The target is the ribosomal protein/NADH dehydrogenase domain-containing protein from Saccharomycetales.

Target sequence: MIKDLAQALPRHNKLLRQITRLNIIAGTPETAFKFGPELKKLEVVIYSKNILAHGAGLKKFWKLNLPTLKFHNDDVDFVVTRVRPTKREDFDKIPLEVRLHQENGKMQKVDCTNKDNESILREVVEMMNAKLVAEKDIPTLYRYEHQKPVAEAEAEAL

Starting binder sequence: SKMLFETIKNFTEEGRPLYLKMGNDVYFFAFEDGLFIAIYMEDGREVEREFNEDEFREFLESL

Predicted starting complex, target first:
Amino acid sequence: MIKDLAQALPRHNKLLRQITRLNIIAGTPETAFKFGPELKKLEVVIYSKNILAHGAGLKKFWKLNLPTLKFHNDDVDFVVTRVRPTKREDFDKIPLEVRLHQENGKMQKVDCTNKDNESILREVVEMMNAKLVAEKDIPTLYRYEHQKPVAEAEAEAL
Amino acid sequence: SKMLFETIKNFTEEGRPLYLKMGNDVYFFAFEDGLFIAIYMEDGREVEREFNEDEFREFLESL
């Protein structure tokens, strides 16, 4: 009994974090999108260290939106390119952008300067004509100790 | 995806059942005696399936 409890606590916390992380990464109808076969690589170009106000939205896009996009687009290569200027005066000249590399070698850009992550996502989705992921394709995990999820048709009957 | 399978596998192998919701569909998953157990509604009937690991991965991918 005591041995089992001591062994379970660290692993249990790790497993709980995995469930929480998966549910976040799987996303919502507002954040989960599927790209067509023409997109081969999505590249985020951002400075290497300092987060300036005009790049904050792109950093949020990288940290909050990219995981969801990768979850639903295993066939797309997601890359973050961090740029460090060699001269201090060039710091403001670093592009803050998303580059969309297509199968045919064509590359399109979204300027991300002073844009929030939601606007960046919308522009990327529009530029590549990405499609919403249907809710049935967005998984959610629940622990056994929580109330069993109610099927939508059953809930409507009440 | 590969992350969904690994998460369900890791949790259930530690003796902890899970529910998965996908739209209107709800699945109960557990691991017992080396097999993955799935309980869910199919055509208005509750079914229970047992899978080895490779079969379970394929089942999840088919959803």

All structures here are computer models, and the binding effects estimated from them have not been tested experimentally.

## Design 1: Met3 and Gly23

What does p.Met3Lys + p.Gly23Asn do, in the binder's first helix and the loop after its first strand?

Prediction: The pair is computed to be strongly unfavorable, and the starting design remains the running best. No reliable binding pose emerges. Met3 had rested against target Arg21, Leu22, Ile25 and Phe71, while Gly23 only grazed the target. Lysine probably suits that largely hydrophobic patch poorly, though either mutation could contribute.

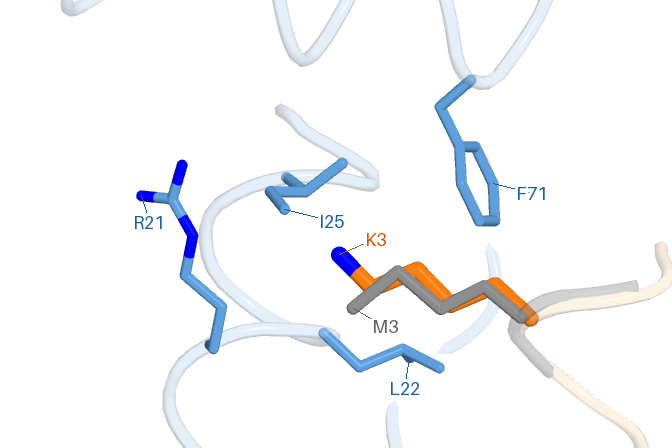
Close-up of p.Met3Lys overlaid on the earlier pose, with the old side chain gray, the new one orange and target Arg21, Leu22, Ile25 and Phe71 blue. Only one of the repeated predictions is pictured each time, with dashes for its possible hydrogen bonds; some don't hold up in repeat predictions, and the text doesn't count them.

## Design 2: Leu4 and Met22

How does p.Leu4Phe + p.Met22Asp fare, in the first helix and first strand?

Prediction: It is far inferior by the score and is dropped. The model cannot place the binder with confidence. Leu4 had touched target Leu22, Pro139 and Leu141, and Met22 had met target Lys136, Asp137 and Pro139. Phenylalanine may crowd the first site, and aspartate may be repelled by Asp137 at the second.

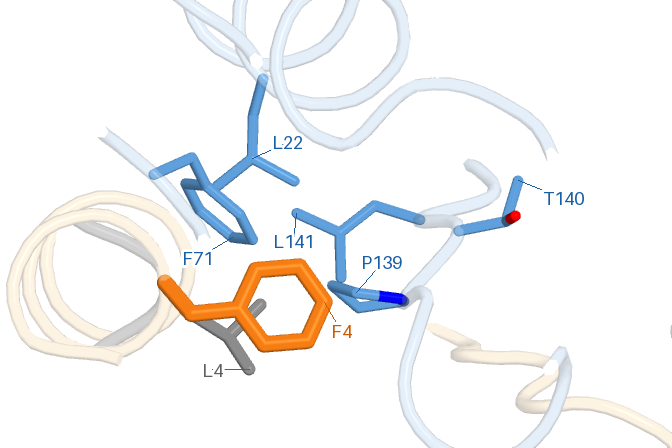
p.Leu4Phe overlaid on the earlier pose, near target Leu22, Pro139 and Leu141.

## Design 3: Arg16 and Phe28

What follows from p.Arg16Met + p.Phe28Leu, in the loop after the first helix and in the second strand?

Prediction: This design is superior by the score and becomes the running best. Arg16 had a hydrogen bond to target His12 and a salt bridge to target Glu145; methionine instead lies against target His12 and Leu15. Leu28 keeps the contact with target Tyr144. Elsewhere, binder Tyr19 gains packing on target Tyr142, while binder Pro17 loses its backbone bond to Tyr144. Arginine's polar links appear dispensable, but neither mutation can be credited alone.

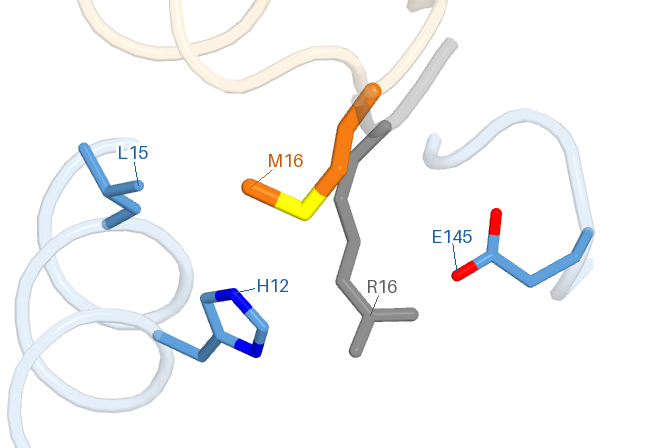
p.Arg16Met beside target His12, Leu15 and Glu145.

## Design 4: Tyr19

What happens when p.Tyr19Phe removes a hydroxyl from the first strand?

Prediction: The score is essentially unchanged, so the running best keeps tyrosine. Both residues form a backbone hydrogen bond with target Tyr142 and sit against its ring and that of target Tyr144. Phenylalanine trades a contact with target Pro149 for one with Gln147. The hydroxyl seems to add little.

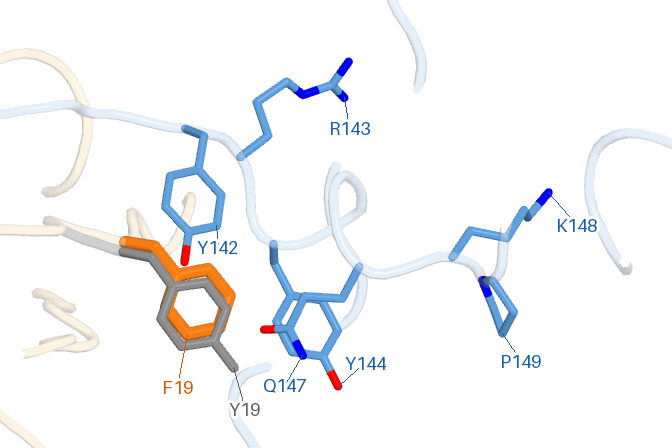
p.Tyr19Phe among target Tyr142, Tyr144, Gln147 and Pro149.

## Design 5: Met16 and Gly23

How does the binder respond to serine in two loops, p.Met16Ser + p.Gly23Ser?

Prediction: The change is computed to be favorable, and both serines join the running best. Ser16 gives up methionine's contacts with target His12 and Leu15. Ser23, however, forms a backbone hydrogen bond with target Lys136, which glycine had hardly reached, and binder Asn24 now touches Lys136 too. Serine is less flexible than glycine and may steady this loop, although the two mutations are not tested separately.

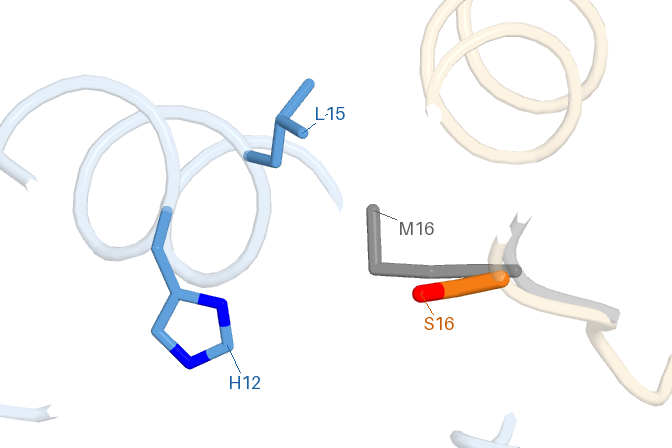
p.Met16Ser with target His12 and Leu15.

## Design 6: Lys21 and Val26

What comes of p.Lys21His + p.Val26Ile, on neighboring strands?

Prediction: The result is inferior by the score and is not kept. His21 retains the backbone bond to target Thr140 but loses lysine's hydrogen bond to the backbone of target Val150. Val26 had nestled against target Lys148, Pro149 and Ala151, whereas isoleucine only brushes target Tyr142. Both changes plausibly loosen the hold on this target loop.

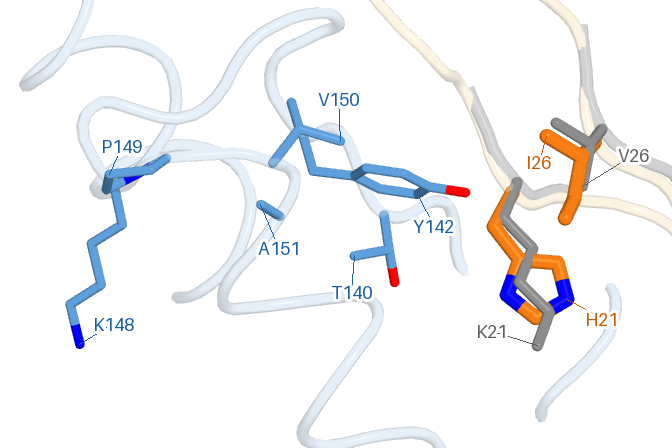
p.Lys21His + p.Val26Ile near target Thr140, Tyr142 and the Lys148 to Ala151 loop.

## Design 7: Pro17 and Asn24

What is the effect of p.Pro17Leu + p.Asn24Gln, in the loops flanking the first strand?

Prediction: This pair is computed to be unfavorable, leaving the running best in place. Leu17 keeps proline's contact with target Tyr144 and adds a backbone hydrogen bond to it. Gln24 touches target Lys136 as asparagine did. These contacts do not explain the decline.

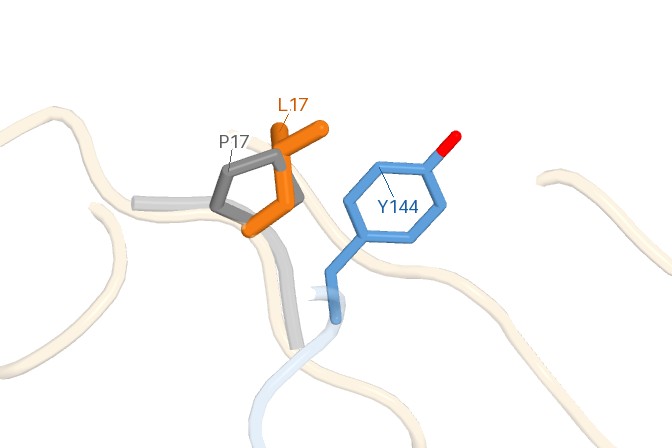
p.Pro17Leu next to target Tyr144.

## Design 8: Ile8 and Leu28

What does p.Ile8Trp + p.Leu28Trp do, in the first helix and second strand?

Prediction: The double mutant is much inferior by the score and is set aside. It has no dependable pose. Ile8 had leaned on target Leu141, and Leu28 on target Tyr144. Tryptophan's double ring may be too large for one or both sites.

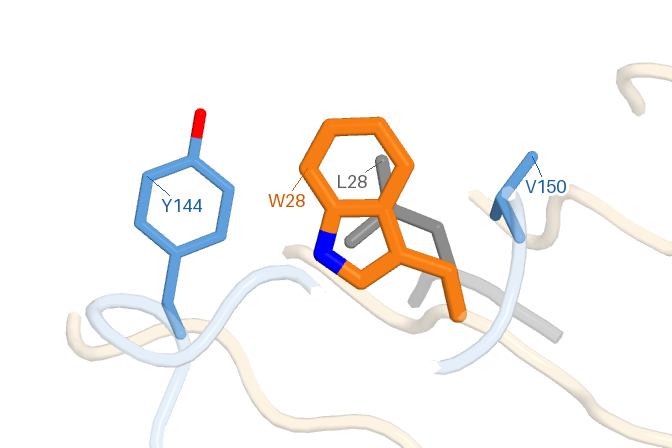
p.Leu28Trp near target Tyr144 and Val150.

## Design 9: Asn10

How does p.Asn10Pro play out within the first helix?

Prediction: It is computed to be highly unfavorable and is discarded. Either residue makes only glancing contact with target Leu15 and Gln18, but contacts vanish along the helix: binder Met3, Leu4 and Thr7 lose target Arg21, Phe71 and Gln18, respectively. Proline cannot donate a backbone hydrogen bond, so it likely distorts the helix that positions them.

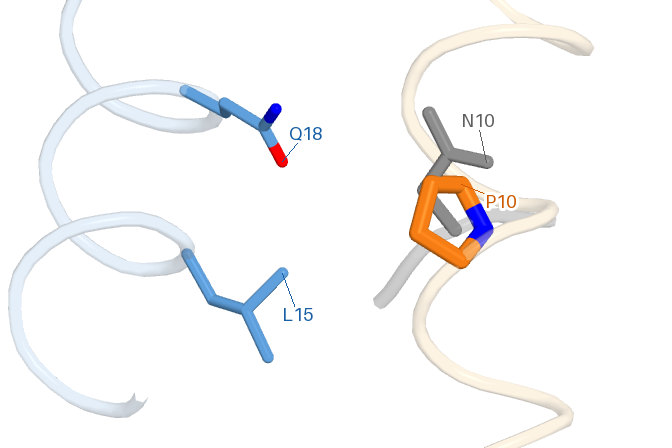
p.Asn10Pro opposite target Leu15 and Gln18.

## Design 10: Lys21

What does p.Lys21Gln do by itself in the first strand?

Prediction: By the score, glutamine is inferior, and lysine stays. The backbone bond to target Thr140 survives, but the hydrogen bond to the backbone of target Val150 disappears, as it did with histidine. This single mutation suggests that lysine's long reach and charged tip matter here.

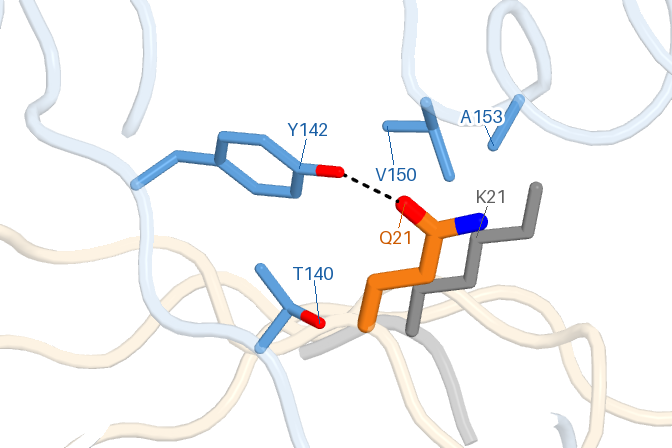
p.Lys21Gln with target Thr140, Tyr142 and Val150.

## Design 11: Lys2 and Lys21

What about p.Lys2His + p.Lys21Asn, in the first helix and first strand?

Prediction: The combination is computed to be very unfavorable and is not adopted. Lys2 had used its backbone to hydrogen bond with target Asp74, which histidine scarcely touches. Asn21 keeps the Thr140 bond and meets target Tyr142, but also misses target Val150. Binder Leu4 loses target Phe71, so the cost may be spread over both sites.

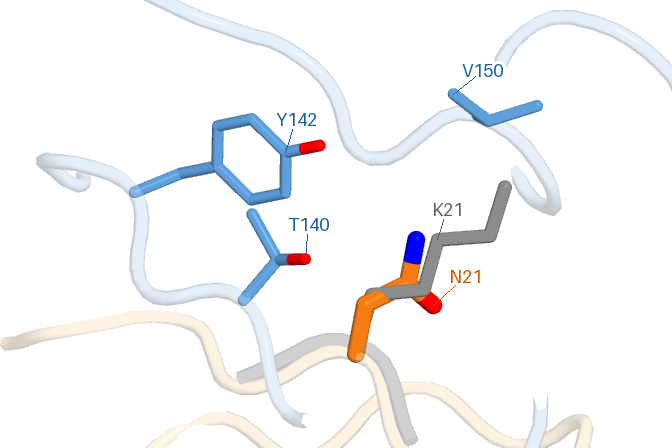
p.Lys21Asn alongside target Thr140, Tyr142 and Val150.

## Design 12: Met3 and Leu20

Where does p.Met3Arg + p.Leu20Phe, again in the first helix and first strand, leave the binder?

Prediction: It ends up far inferior by the score, and neither mutation is retained. Of methionine's packing partners on the target, Arg3 keeps only Ile25, and it brings positive charge close to target Arg21. Phe20 touches target Pro139 and Leu141 as leucine did. Repulsion and lost packing at position 3 would fit design 1 as well, though phenylalanine may share responsibility.

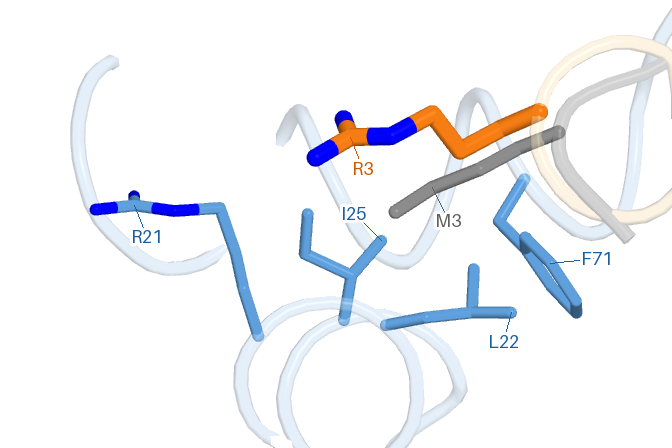
p.Met3Arg facing target Arg21, Leu22, Ile25 and Phe71.

## Design 13: Leu4 and Glu14

How does p.Leu4Arg + p.Glu14Asp fare, toward opposite ends of the first helix?

Prediction: A strongly unfavorable effect is computed, so the running best stands. No trustworthy pose is found. Leu4 had sat among target Leu22, Phe71, Pro139 and Leu141, a nonpolar setting likely to disfavor arginine. Glu14 had formed a salt bridge with target Arg11, which the shorter aspartate may struggle to reach.

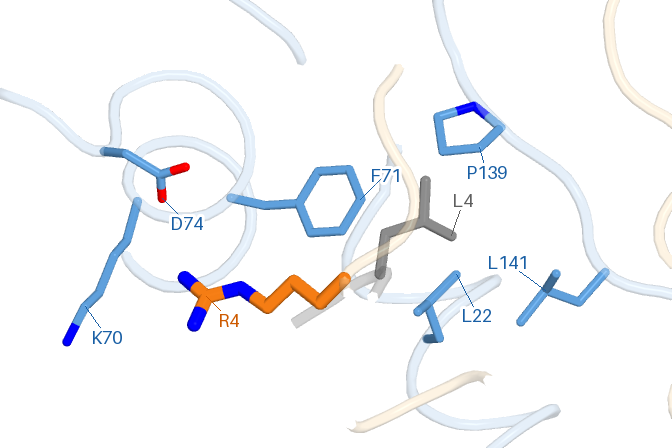
p.Leu4Arg overlaid on the earlier pose, among target Leu22, Phe71, Pro139 and Leu141.

## Design 14: Phe11

What happens with p.Phe11Ile in the first helix?

Prediction: Isoleucine is superior by the score and enters the running best. Phenylalanine had touched target Leu15, Leu16 and Ile19; isoleucine touches Leu15 and Gln18. Binder Glu14 gains a salt bridge to target Lys14, Ser16 reaches target Leu15, and Lys21 meets target Tyr142. Meanwhile, binder Leu4 and Thr7 lose target Leu141, and Thr7 also loses Gln18. The smaller side chain may let the helix settle into a better position.

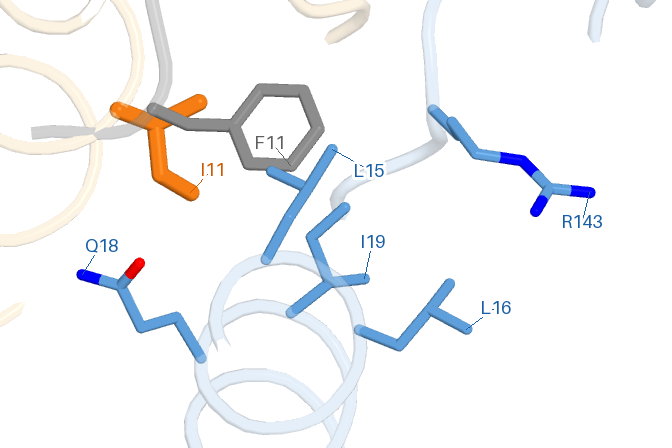
p.Phe11Ile against target Leu15, Leu16, Gln18 and Ile19.

## Design 15: Leu18 and Leu28

What results from p.Leu18Ile + p.Leu28Met, in the first and second strands?

Prediction: The pair is computed to be about neutral, and both leucines stay. Ile18 preserves the contacts with target Ile19 and Leu141, while Met28 lets go of target Tyr144. Binder Tyr19 picks up target Arg143 and Glu145 but, like binder Val26, loses target Pro149. Gains and losses may roughly cancel.

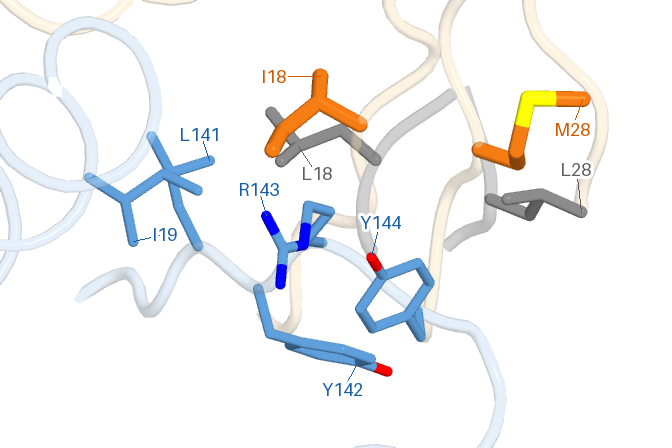
p.Leu18Ile + p.Leu28Met near target Ile19, Leu141 and Tyr144.

## Design 16: Leu18

What does p.Leu18Phe do at the same first-strand position?

Prediction: Phenylalanine is greatly inferior by the score and is not carried forward. It keeps leucine's contact with target Leu141 but loses target Ile19. Binder Leu4, Ile8 and Ser16 also part from target Leu22, Leu141 and Leu15, respectively. Since isoleucine was tolerated, the ring's bulk is the likely problem.

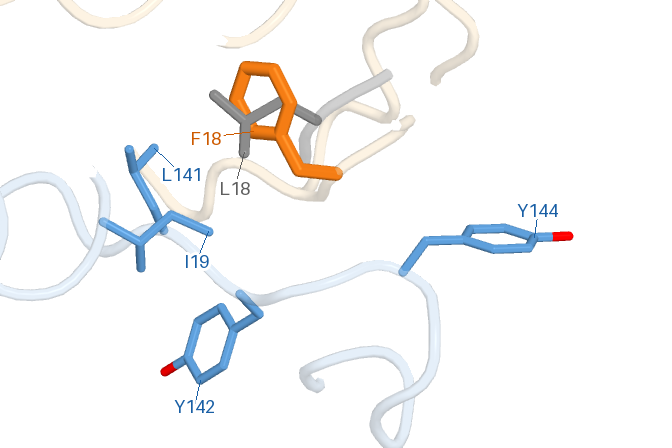
p.Leu18Phe beside target Ile19 and Leu141.

## Design 17: Lys2 and Lys21

How does p.Lys2Asn + p.Lys21Phe affect the first helix and first strand?

Prediction: It is computed to be severely unfavorable, and both lysines remain. The binder's placement becomes uncertain. Lys2 had bonded to target Asp74, and Lys21 to target Thr140 and Val150. Phenylalanine's side chain cannot donate a hydrogen bond to Val150, though asparagine may also play a part.

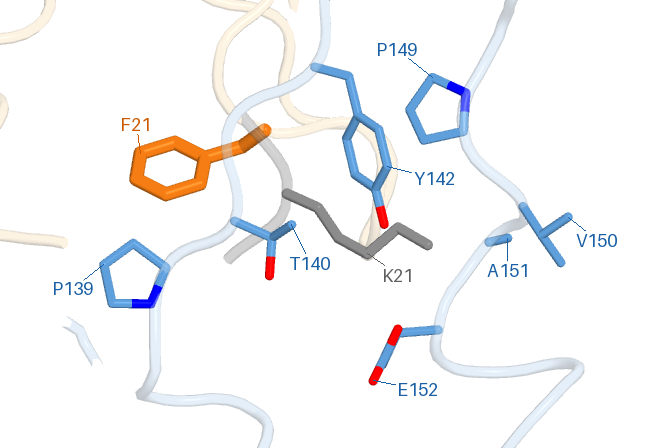
p.Lys21Phe overlaid on the earlier pose, near target Thr140, Tyr142 and Val150.

## Design 18: Leu18 and Met22

What follows from p.Leu18Ser + p.Met22Glu, both in the first strand?

Prediction: This design is far inferior by the score and leaves the running best unchanged. It yields no convincing pose. Serine is probably too small and polar to replace leucine against target Ile19 and Leu141. Glutamate puts negative charge where methionine met target Asp137 and Pro139, echoing design 2, though neither design isolates that change.

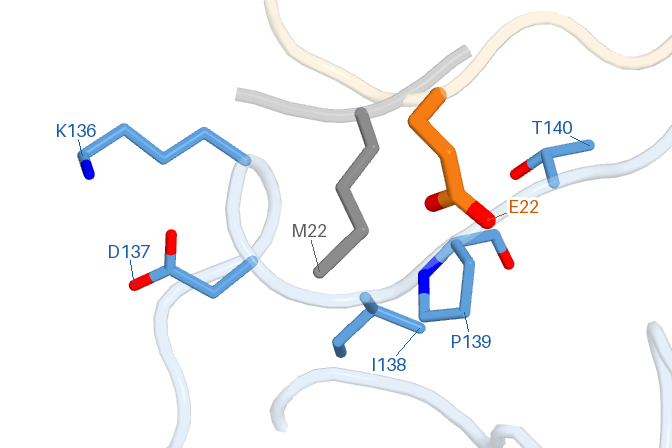
p.Met22Glu overlaid on the earlier pose, by target Lys136, Asp137 and Pro139.

## What the target wants

The overall best is design 14, which differs from the start by p.Phe11Ile + p.Arg16Ser + p.Gly23Ser + p.Phe28Leu. It is far superior to the start by the score, and its interface is predicted with confidence.

Final binder sequence: SKMLFETIKNITEEGSPLYLKMSNDVYLFAFEDGLFIAIYMEDGREVEREFNEDEFREFLESL

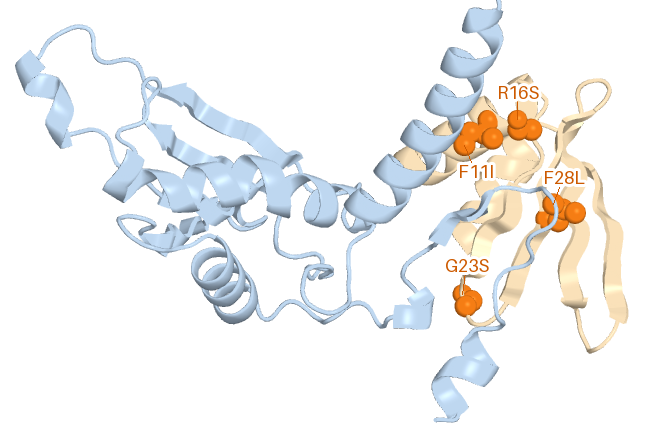
The final complex, with the target pale blue, the binder pale orange and side chains that differ from the start as orange spheres.

The predictions favor an unbroken first helix with moderately sized hydrophobic side chains. Binder Met3 and Leu4 cover the patch around target Leu22 and Phe71, Ile8 meets target Leu141, and isoleucine is preferred to phenylalanine at binder position 11. Binder Lys2 and Glu14 add polar links at either end.

They also favor a strand held by backbone hydrogen bonds from binder Tyr19, Lys21 and the adjoining Ser23 to target Tyr142, Thr140 and Lys136. Along it, the models prefer leucine or isoleucine at binder position 18, tyrosine or phenylalanine at 19, and lysine at 21 to reach target Val150. Binder Leu20, Met22, Val26 and Leu28 supply the surrounding nonpolar packing, while position 16 can be small.

The clearest changes to avoid, by these predictions, are proline at binder position 10, phenylalanine at 18 and loss of the lysine at 21. Positive charge at 3 or 4, negative charge at 22 and larger rings at 4, 8, 20 or 28 also look risky, although that evidence comes only from paired mutations.